Design review of an antibody Fv against a RelE/StbE family toxin

The target was a bacterial RelE/StbE family addiction module toxin: MLIIESKRFTDELNSICDFIAKDSINRAIAFQQELKSKLDNIAFMPYLNRKSIKFNDENIRDFIFKGYVIPYLIDDDKIVILGIYKRNLWNK

The starting Fv, numbered sequentially along each chain, was: VH: EVQLVQSGAEVKKPGSSVKVSCKASGGTFSNFVISWVRQAPGQGLEWMGGIIPSSGAANYAQKFQGRVTITADESTSTAYMELSSLRSEDTAVYYCARKPVREYEGTELVISWGQGTLVTVSS VL: NFMLTQPHSVSESPGKTVTISCTRSSGIIGRSSVKWYQQRPGSAPTTVIYRNDERLSGVPDRFSGSIDSSSNSASLTISGLKTEDEADYYCQSKDDNGEYKVFGGGTKLTVL

Modelled complex:
């Protein structure tokens, strides 16, 4: 399976990284690098993470990273990263 | 296109171990999946497992669980497959393959294969 | 826990069309995408079809993949056969959880 990062995910991640960078640019870089590395593992085990709480769909899963929720869709052997948010702050 | 260069042929005794290397030239290894596939003489392809070098996460076929270890070194762009407790039926050509983890719009998908490594297990 | 069954061999004349089948024993064909590999004698495999019917770059348009839900099978079709098409062809898919890869037994294509 191949990973596709949605525009919404990219925009939300950039906003989070910009916020972290106000405190430390090195921590923002490390956050992004570690997140991307961990997201890669989804290509191996797409159903390992729990079913998404917000979407209630077998093909939408939540990856949890440092207090952030990253929902993703498994569709036709593609993995679409839908967004990144702190728990209880994301609107569909 | 990235070339995957594998280590040379090996002759092993039953009960020993073999470690095959797979080196990528001309690019990073960290944005890819490395898979290992073997082919016994006159037989079909058999998937052994794979690794994501960026995280170190590995996945193994159930048949090889406990005998195979797949690792990677991002700094040298090299993946390794080690098979232990070798038997005569492990005689095969061992291939590595590399594919991207991510798909980008307008980008060609490139999948590369190594040349293969013959491992002969003889008593 | 599934198998992909291919014919052991197929043959056809240059310029003709051949179809290689790949039947899944359990689960739904194409739900985990089907890949097709070509292996010429003495060479490493190459990927020709990715995600059921998507040709990789540089693969001629005469190669096509398809899914038939009614027979629970995938097919690789090669039209306008050329002598360089003589090779072994493998299908491959994953289990229902997307974790384990399974290859078909392979099909030897002879172009006479």

All structures and binding outcomes here came from a model, and none was measured.

The first design carried heavy P100V/R102Q in CDR-H3. Heavy P100 had grazed target L2, while heavy R102 had touched target I3, formed salt bridges with E5 and D40, and hydrogen-bonded to the K36 backbone. Computed binding was far weaker, with no reliable pose. Lost salt bridges or a looser loop could have been responsible.

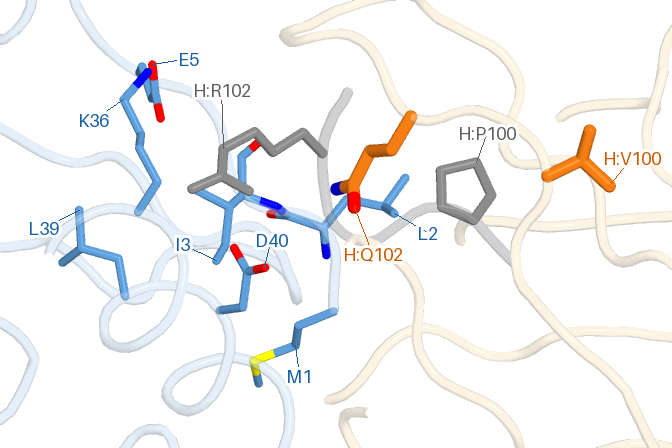
Heavy P100V/R102Q is overlaid on the earlier pose near target L2, E5 and D40, with old side chains gray, new ones orange and target residues blue. The close-ups each come from a single predicted structure, whose polar contacts are dashed; the discussion ignores those that don't recur across predictions.

Heavy S55E replaced a CDR-H2 serine that had hydrogen-bonded to target N41. According to the prediction, it bound far worse than the starting design. The model could not place it with confidence, perhaps because a longer, acidic side chain fitted poorly near target D40.

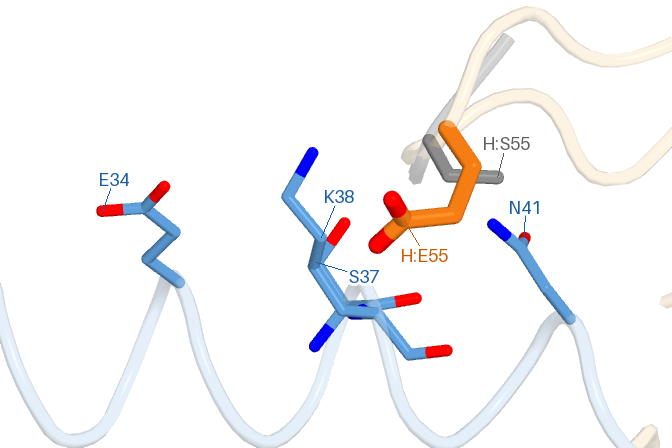
Heavy S55E is overlaid on the earlier pose beside target S37 and N41.

Light Y50I changed a framework tyrosine that had rested on target L2. A large loss of predicted binding followed. No dependable pose emerged to show why.

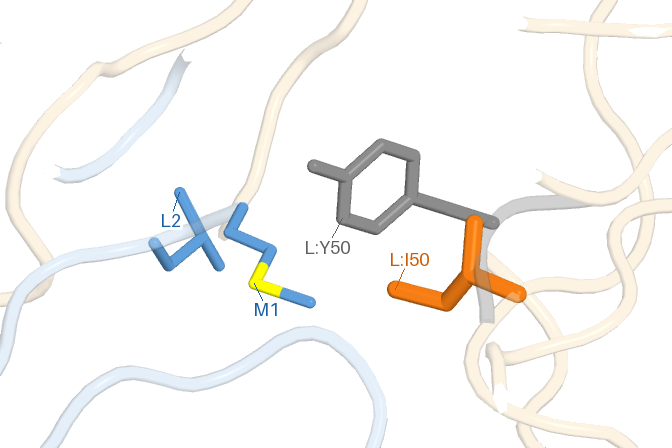
Light Y50I is shown with target M1 and L2.

Heavy S54R/E103V altered two loops. Heavy S54 had hydrogen-bonded to target S37 and D40, and heavy E103 had touched target L2 and paired with the I3 backbone. The edits made for a better predicted binder and were carried forward. Heavy R54 lay against target S37, while heavy V103 kept the earlier contacts and added a backbone hydrogen bond with target E5. Valine plausibly suited both strand pairing and the neighboring leucine, but neither edit was tested alone.

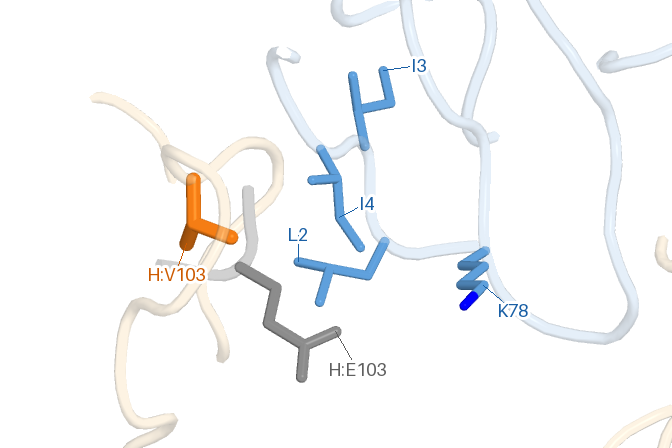
Heavy E103V is shown with target L2, I3 and I4.

Heavy V101L enlarged a residue that had paired with the backbone of target I3 and touched D40. Computed binding was far weaker than for the best design so far. The pose was uncertain, but leucine may have been too long or less suited to a strand.

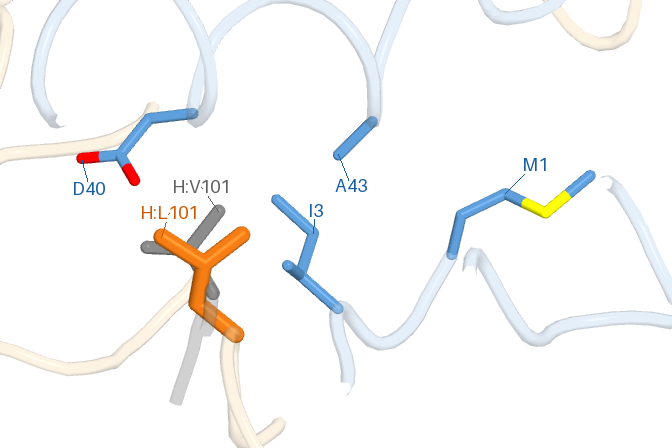
Heavy V101L is shown with target I3, D40 and A43.

Heavy R102L removed the arginine that had lain against target I3 and K36 and formed salt bridges with E5 and D40. The variant was predicted to bind far worse and had no settled pose. Leucine offered no polar group to those acids, a likely cost.

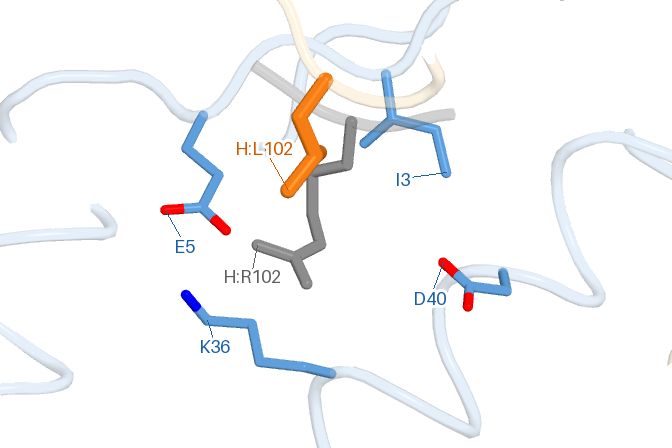
Heavy R102L is shown with target I3, E5, K36 and D40.

Heavy Y104F took the hydroxyl off a CDR-H3 ring that had leaned on target E5. This had little net effect on modelled binding and was not kept. Phenylalanine made the same contact, suggesting that the ring sufficed.

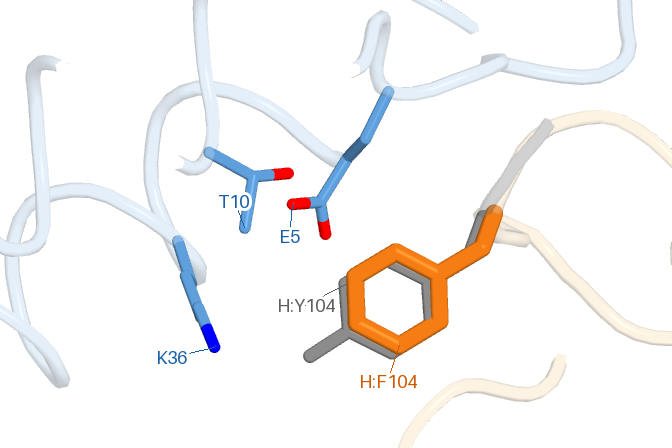
Heavy Y104F is shown with target E5, T10 and K36.

Light K35R exchanged a CDR-L1 lysine that had formed a salt bridge with target D77. It made for an essentially unchanged predicted binder, and lysine stayed. Arginine preserved the bridge, so either positive side chain seemed adequate.

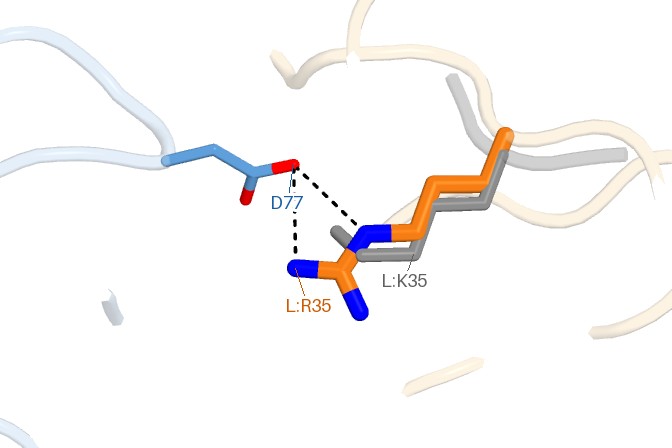
Light K35R is shown with target D77.

Light Y50N again replaced the tyrosine on target L2. Computed binding was about the same, and tyrosine was retained. Asparagine made no lasting target contact, so the ring appeared dispensable. Isoleucine's branched shape might have caused the earlier loss, but the contacts did not explain the difference.

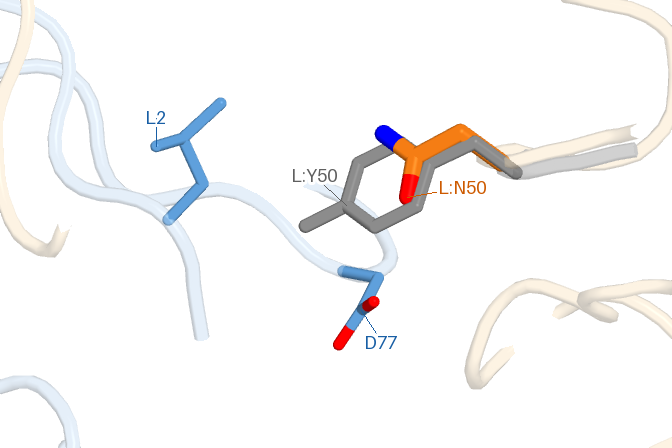
Light Y50N is shown with target L2 and D77.

Heavy R102N shortened the side chain that had spanned target I3, E5, K36 and D40. According to the prediction, it bound far worse than the best design so far, without a trustworthy pose. Asparagine was polar but probably lacked the reach for this site.

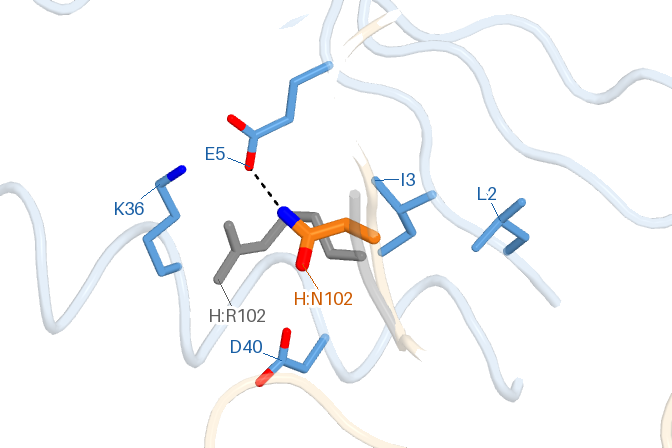
Heavy R102N is shown with target I3, E5, K36 and D40.

Light S32R changed a CDR-L1 serine that had made no consistent target contact. Predicted binding improved, and the edit was carried forward. Arginine hydrogen-bonded to target Y47 and the D76 backbone, and light N97 came against Y47, although heavy R102 packed less against target D40. The longer side chain apparently reached loops that serine could not.

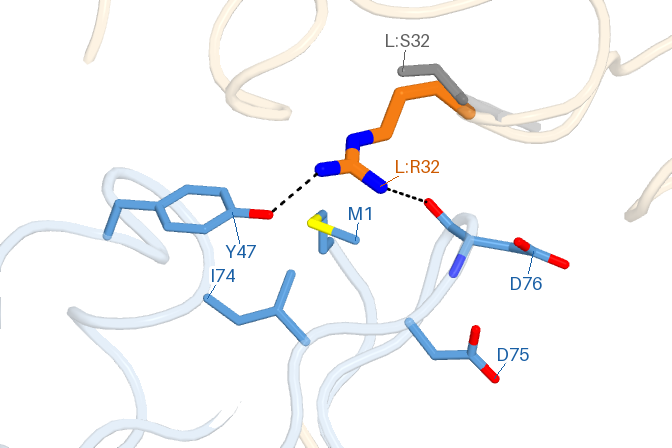
Light S32R is shown with target Y47, D75 and D76.

Heavy P100I/V101N replaced the proline that had brushed target L2 and the valine that had paired with target I3 and touched D40. The pair made for a far worse predicted binder, with no convincing pose. Either edit could have disturbed the loop shape needed for strand pairing.

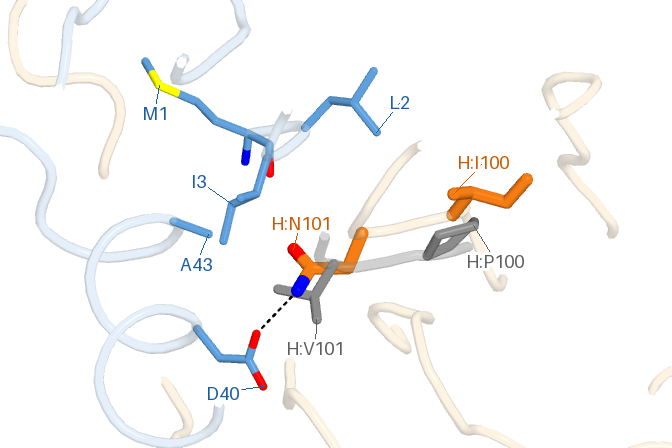
Heavy P100I/V101N is shown with target L2, I3 and D40.

Heavy I52Y/N59I altered two CDR-H2 residues that had pressed against target F44, with the isoleucine also touching target D40. Computed binding was far weaker. Heavy Y52 still met target F44, but heavy I59 and V33 did not, and heavy S55 lost its bond to target N41. New contacts elsewhere, including a salt bridge from heavy R54 to target D40, apparently could not offset the disrupted packing.

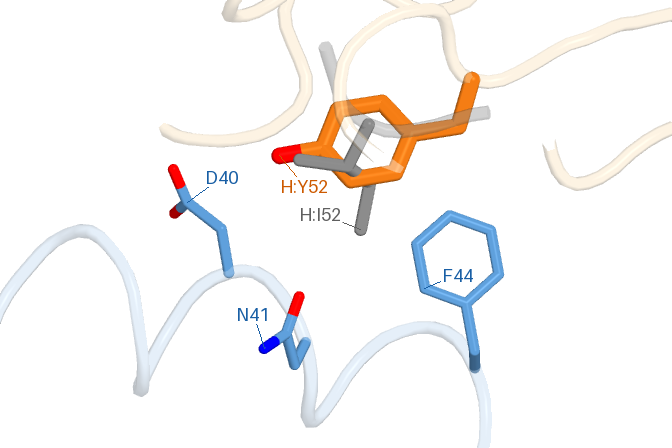
Heavy I52Y is shown with target D40, N41 and F44.

Heavy E105Y replaced a CDR-H3 glutamate that had touched target I4 and paired with the E5 backbone. The variant was predicted to bind far worse. Tyrosine held no stable contact, and heavy L109 left target L2. Despite gains elsewhere, the ring probably pulled this part of the loop off the target strand.

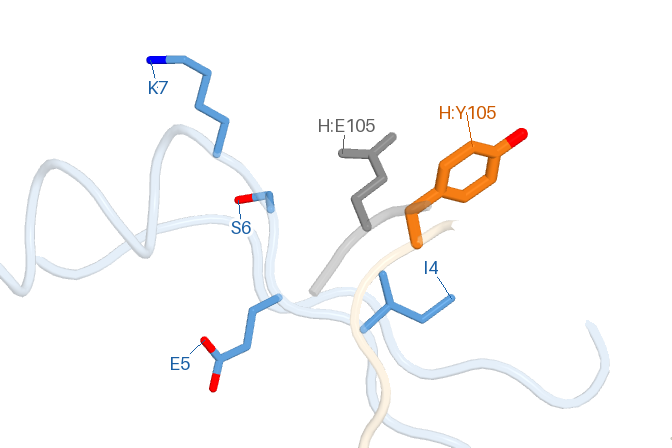
Heavy E105Y is shown with target I4, E5 and S6.

Heavy R102Y put a ring in place of the arginine that had touched target I3 and K36 and bridged E5 and D40. Little net change in predicted binding followed, and arginine stayed. Tyrosine covered target I3, E5 and K36 and hydrogen-bonded to D40, which also gained a salt bridge from heavy R54. A large hydrogen-bond donor thus seemed able to stand in for the charge.

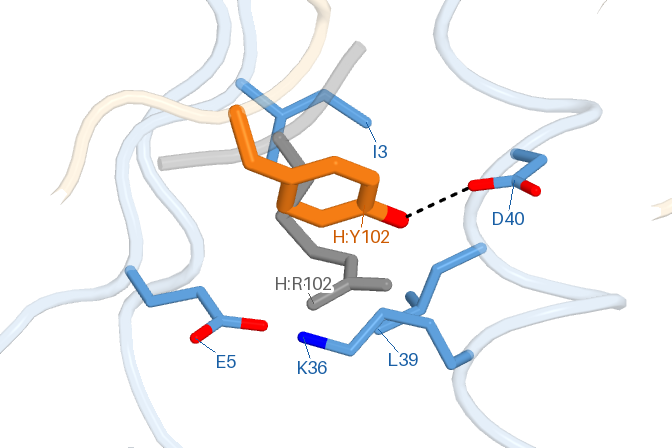
Heavy R102Y is shown with target I3, E5, K36 and D40.

Heavy S55T/R102W changed that same arginine together with the serine bonded to target N41. The combination made for a far worse predicted binder. With no reliable pose, this design alone could not show which edit was responsible.

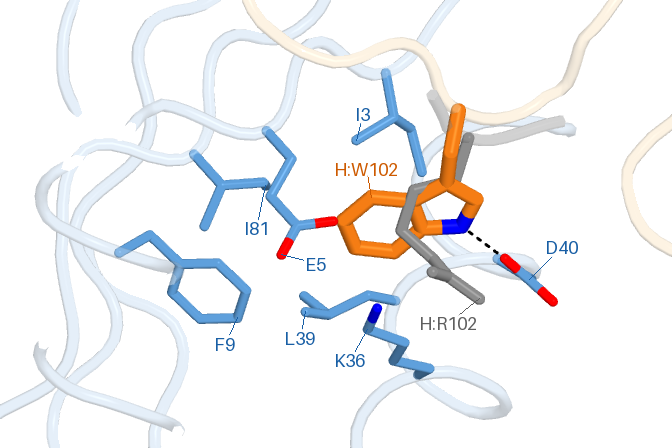
Heavy R102W, from the paired edit, is shown with target I3, L39, D40 and I81.

Heavy R102W alone replaced the arginine between target E5 and D40, leaving heavy S55 in place. Computed binding was tighter than for the best design so far, and the edit was kept. Tryptophan covered target I3, E5 and K36, reached L39 and I81, and hydrogen-bonded to D40. Heavy R54 formed a salt bridge with target D40, and heavy S55 moved its hydrogen bond from target N41 to D40. Deeper hydrophobic contact with a retained donor likely explained the gain. The comparison also tied the preceding loss to heavy S55T, whose extra methyl may have crowded the target helix.

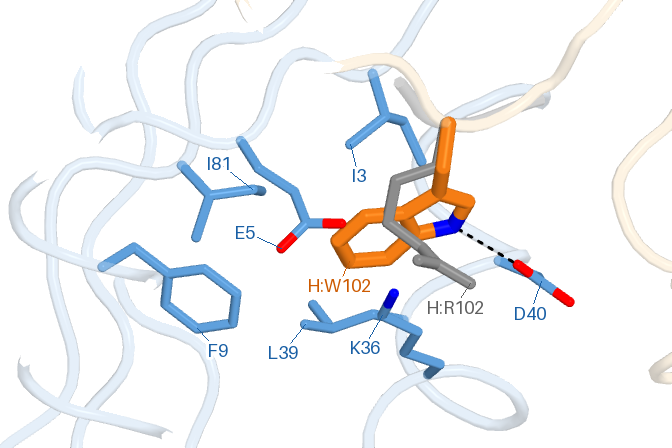
Heavy R102W is shown with target I3, E5, L39, D40 and I81.

Heavy S55R/light S33M replaced two serines. The heavy one had touched target S37 and hydrogen-bonded to D40, and the light one had touched target D77. According to the prediction, the variant bound far worse. Light M33 kept its contact and added a backbone hydrogen bond to target D77. Heavy R55 lay on target F44, which lost heavy V33 and A57, and heavy I52 left target D40. Arginine may have displaced that packing, although the edits were not separated.

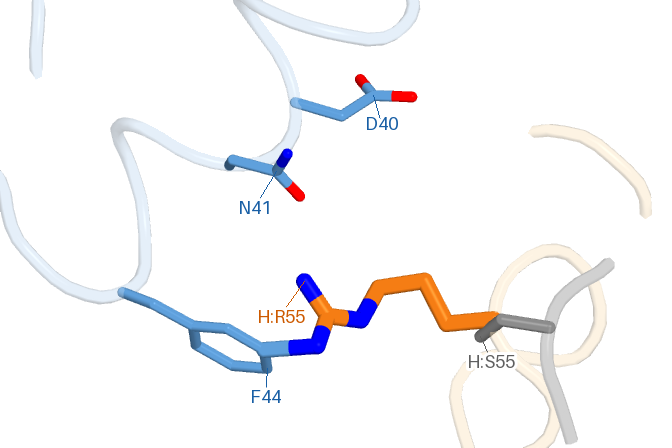
Heavy S55R is shown with target D40, N41 and F44, with the old binder overlaid on the new pose.

The best design overall combined heavy S54R/R102W/E103V with light S32R. It had a confidently modelled interface and was predicted to bind far better than the start.

Its sequence was: VH: EVQLVQSGAEVKKPGSSVKVSCKASGGTFSNFVISWVRQAPGQGLEWMGGIIPRSGAANYAQKFQGRVTITADESTSTAYMELSSLRSEDTAVYYCARKPVWVYEGTELVISWGQGTLVTVSS VL: NFMLTQPHSVSESPGKTVTISCTRSSGIIGRRSVKWYQQRPGSAPTTVIYRNDERLSGVPDRFSGSIDSSSNSASLTISGLKTEDEADYYCQSKDDNGEYKVFGGGTKLTVL

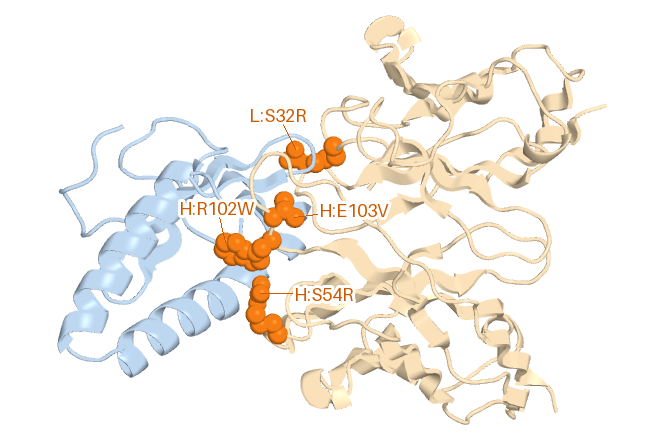
The whole final complex is shown with the target pale blue, the binder pale orange and side chains that differ from the start as orange spheres.

The predictions favored a CDR-H3 that paired backbone to backbone with target I3 and E5, using valines at heavy 101 and 103. Heavy 102 called for a large side chain able to donate a hydrogen bond to target D40. Tryptophan, which also reached target L39 and I81, did best, ahead of arginine and tyrosine. Along the target helix, the favored arrangement had heavy V33, I52, A57 and N59 around target F44, with heavy R54 and a small heavy S55 at target D40, although heavy R54 and V103 were only introduced together. On the light chain, the predictions favored arginine at 32 to reach target Y47 and the loop near D75, and accepted lysine or arginine at 35 opposite target D77.

The predictions argued against leucine or asparagine at heavy 102, leucine at heavy 101, tyrosine at heavy 105 and isoleucine at light 50. Every design that enlarged heavy S55 also lost much predicted binding, as did the paired edits involving heavy P100 or heavy I52 and N59.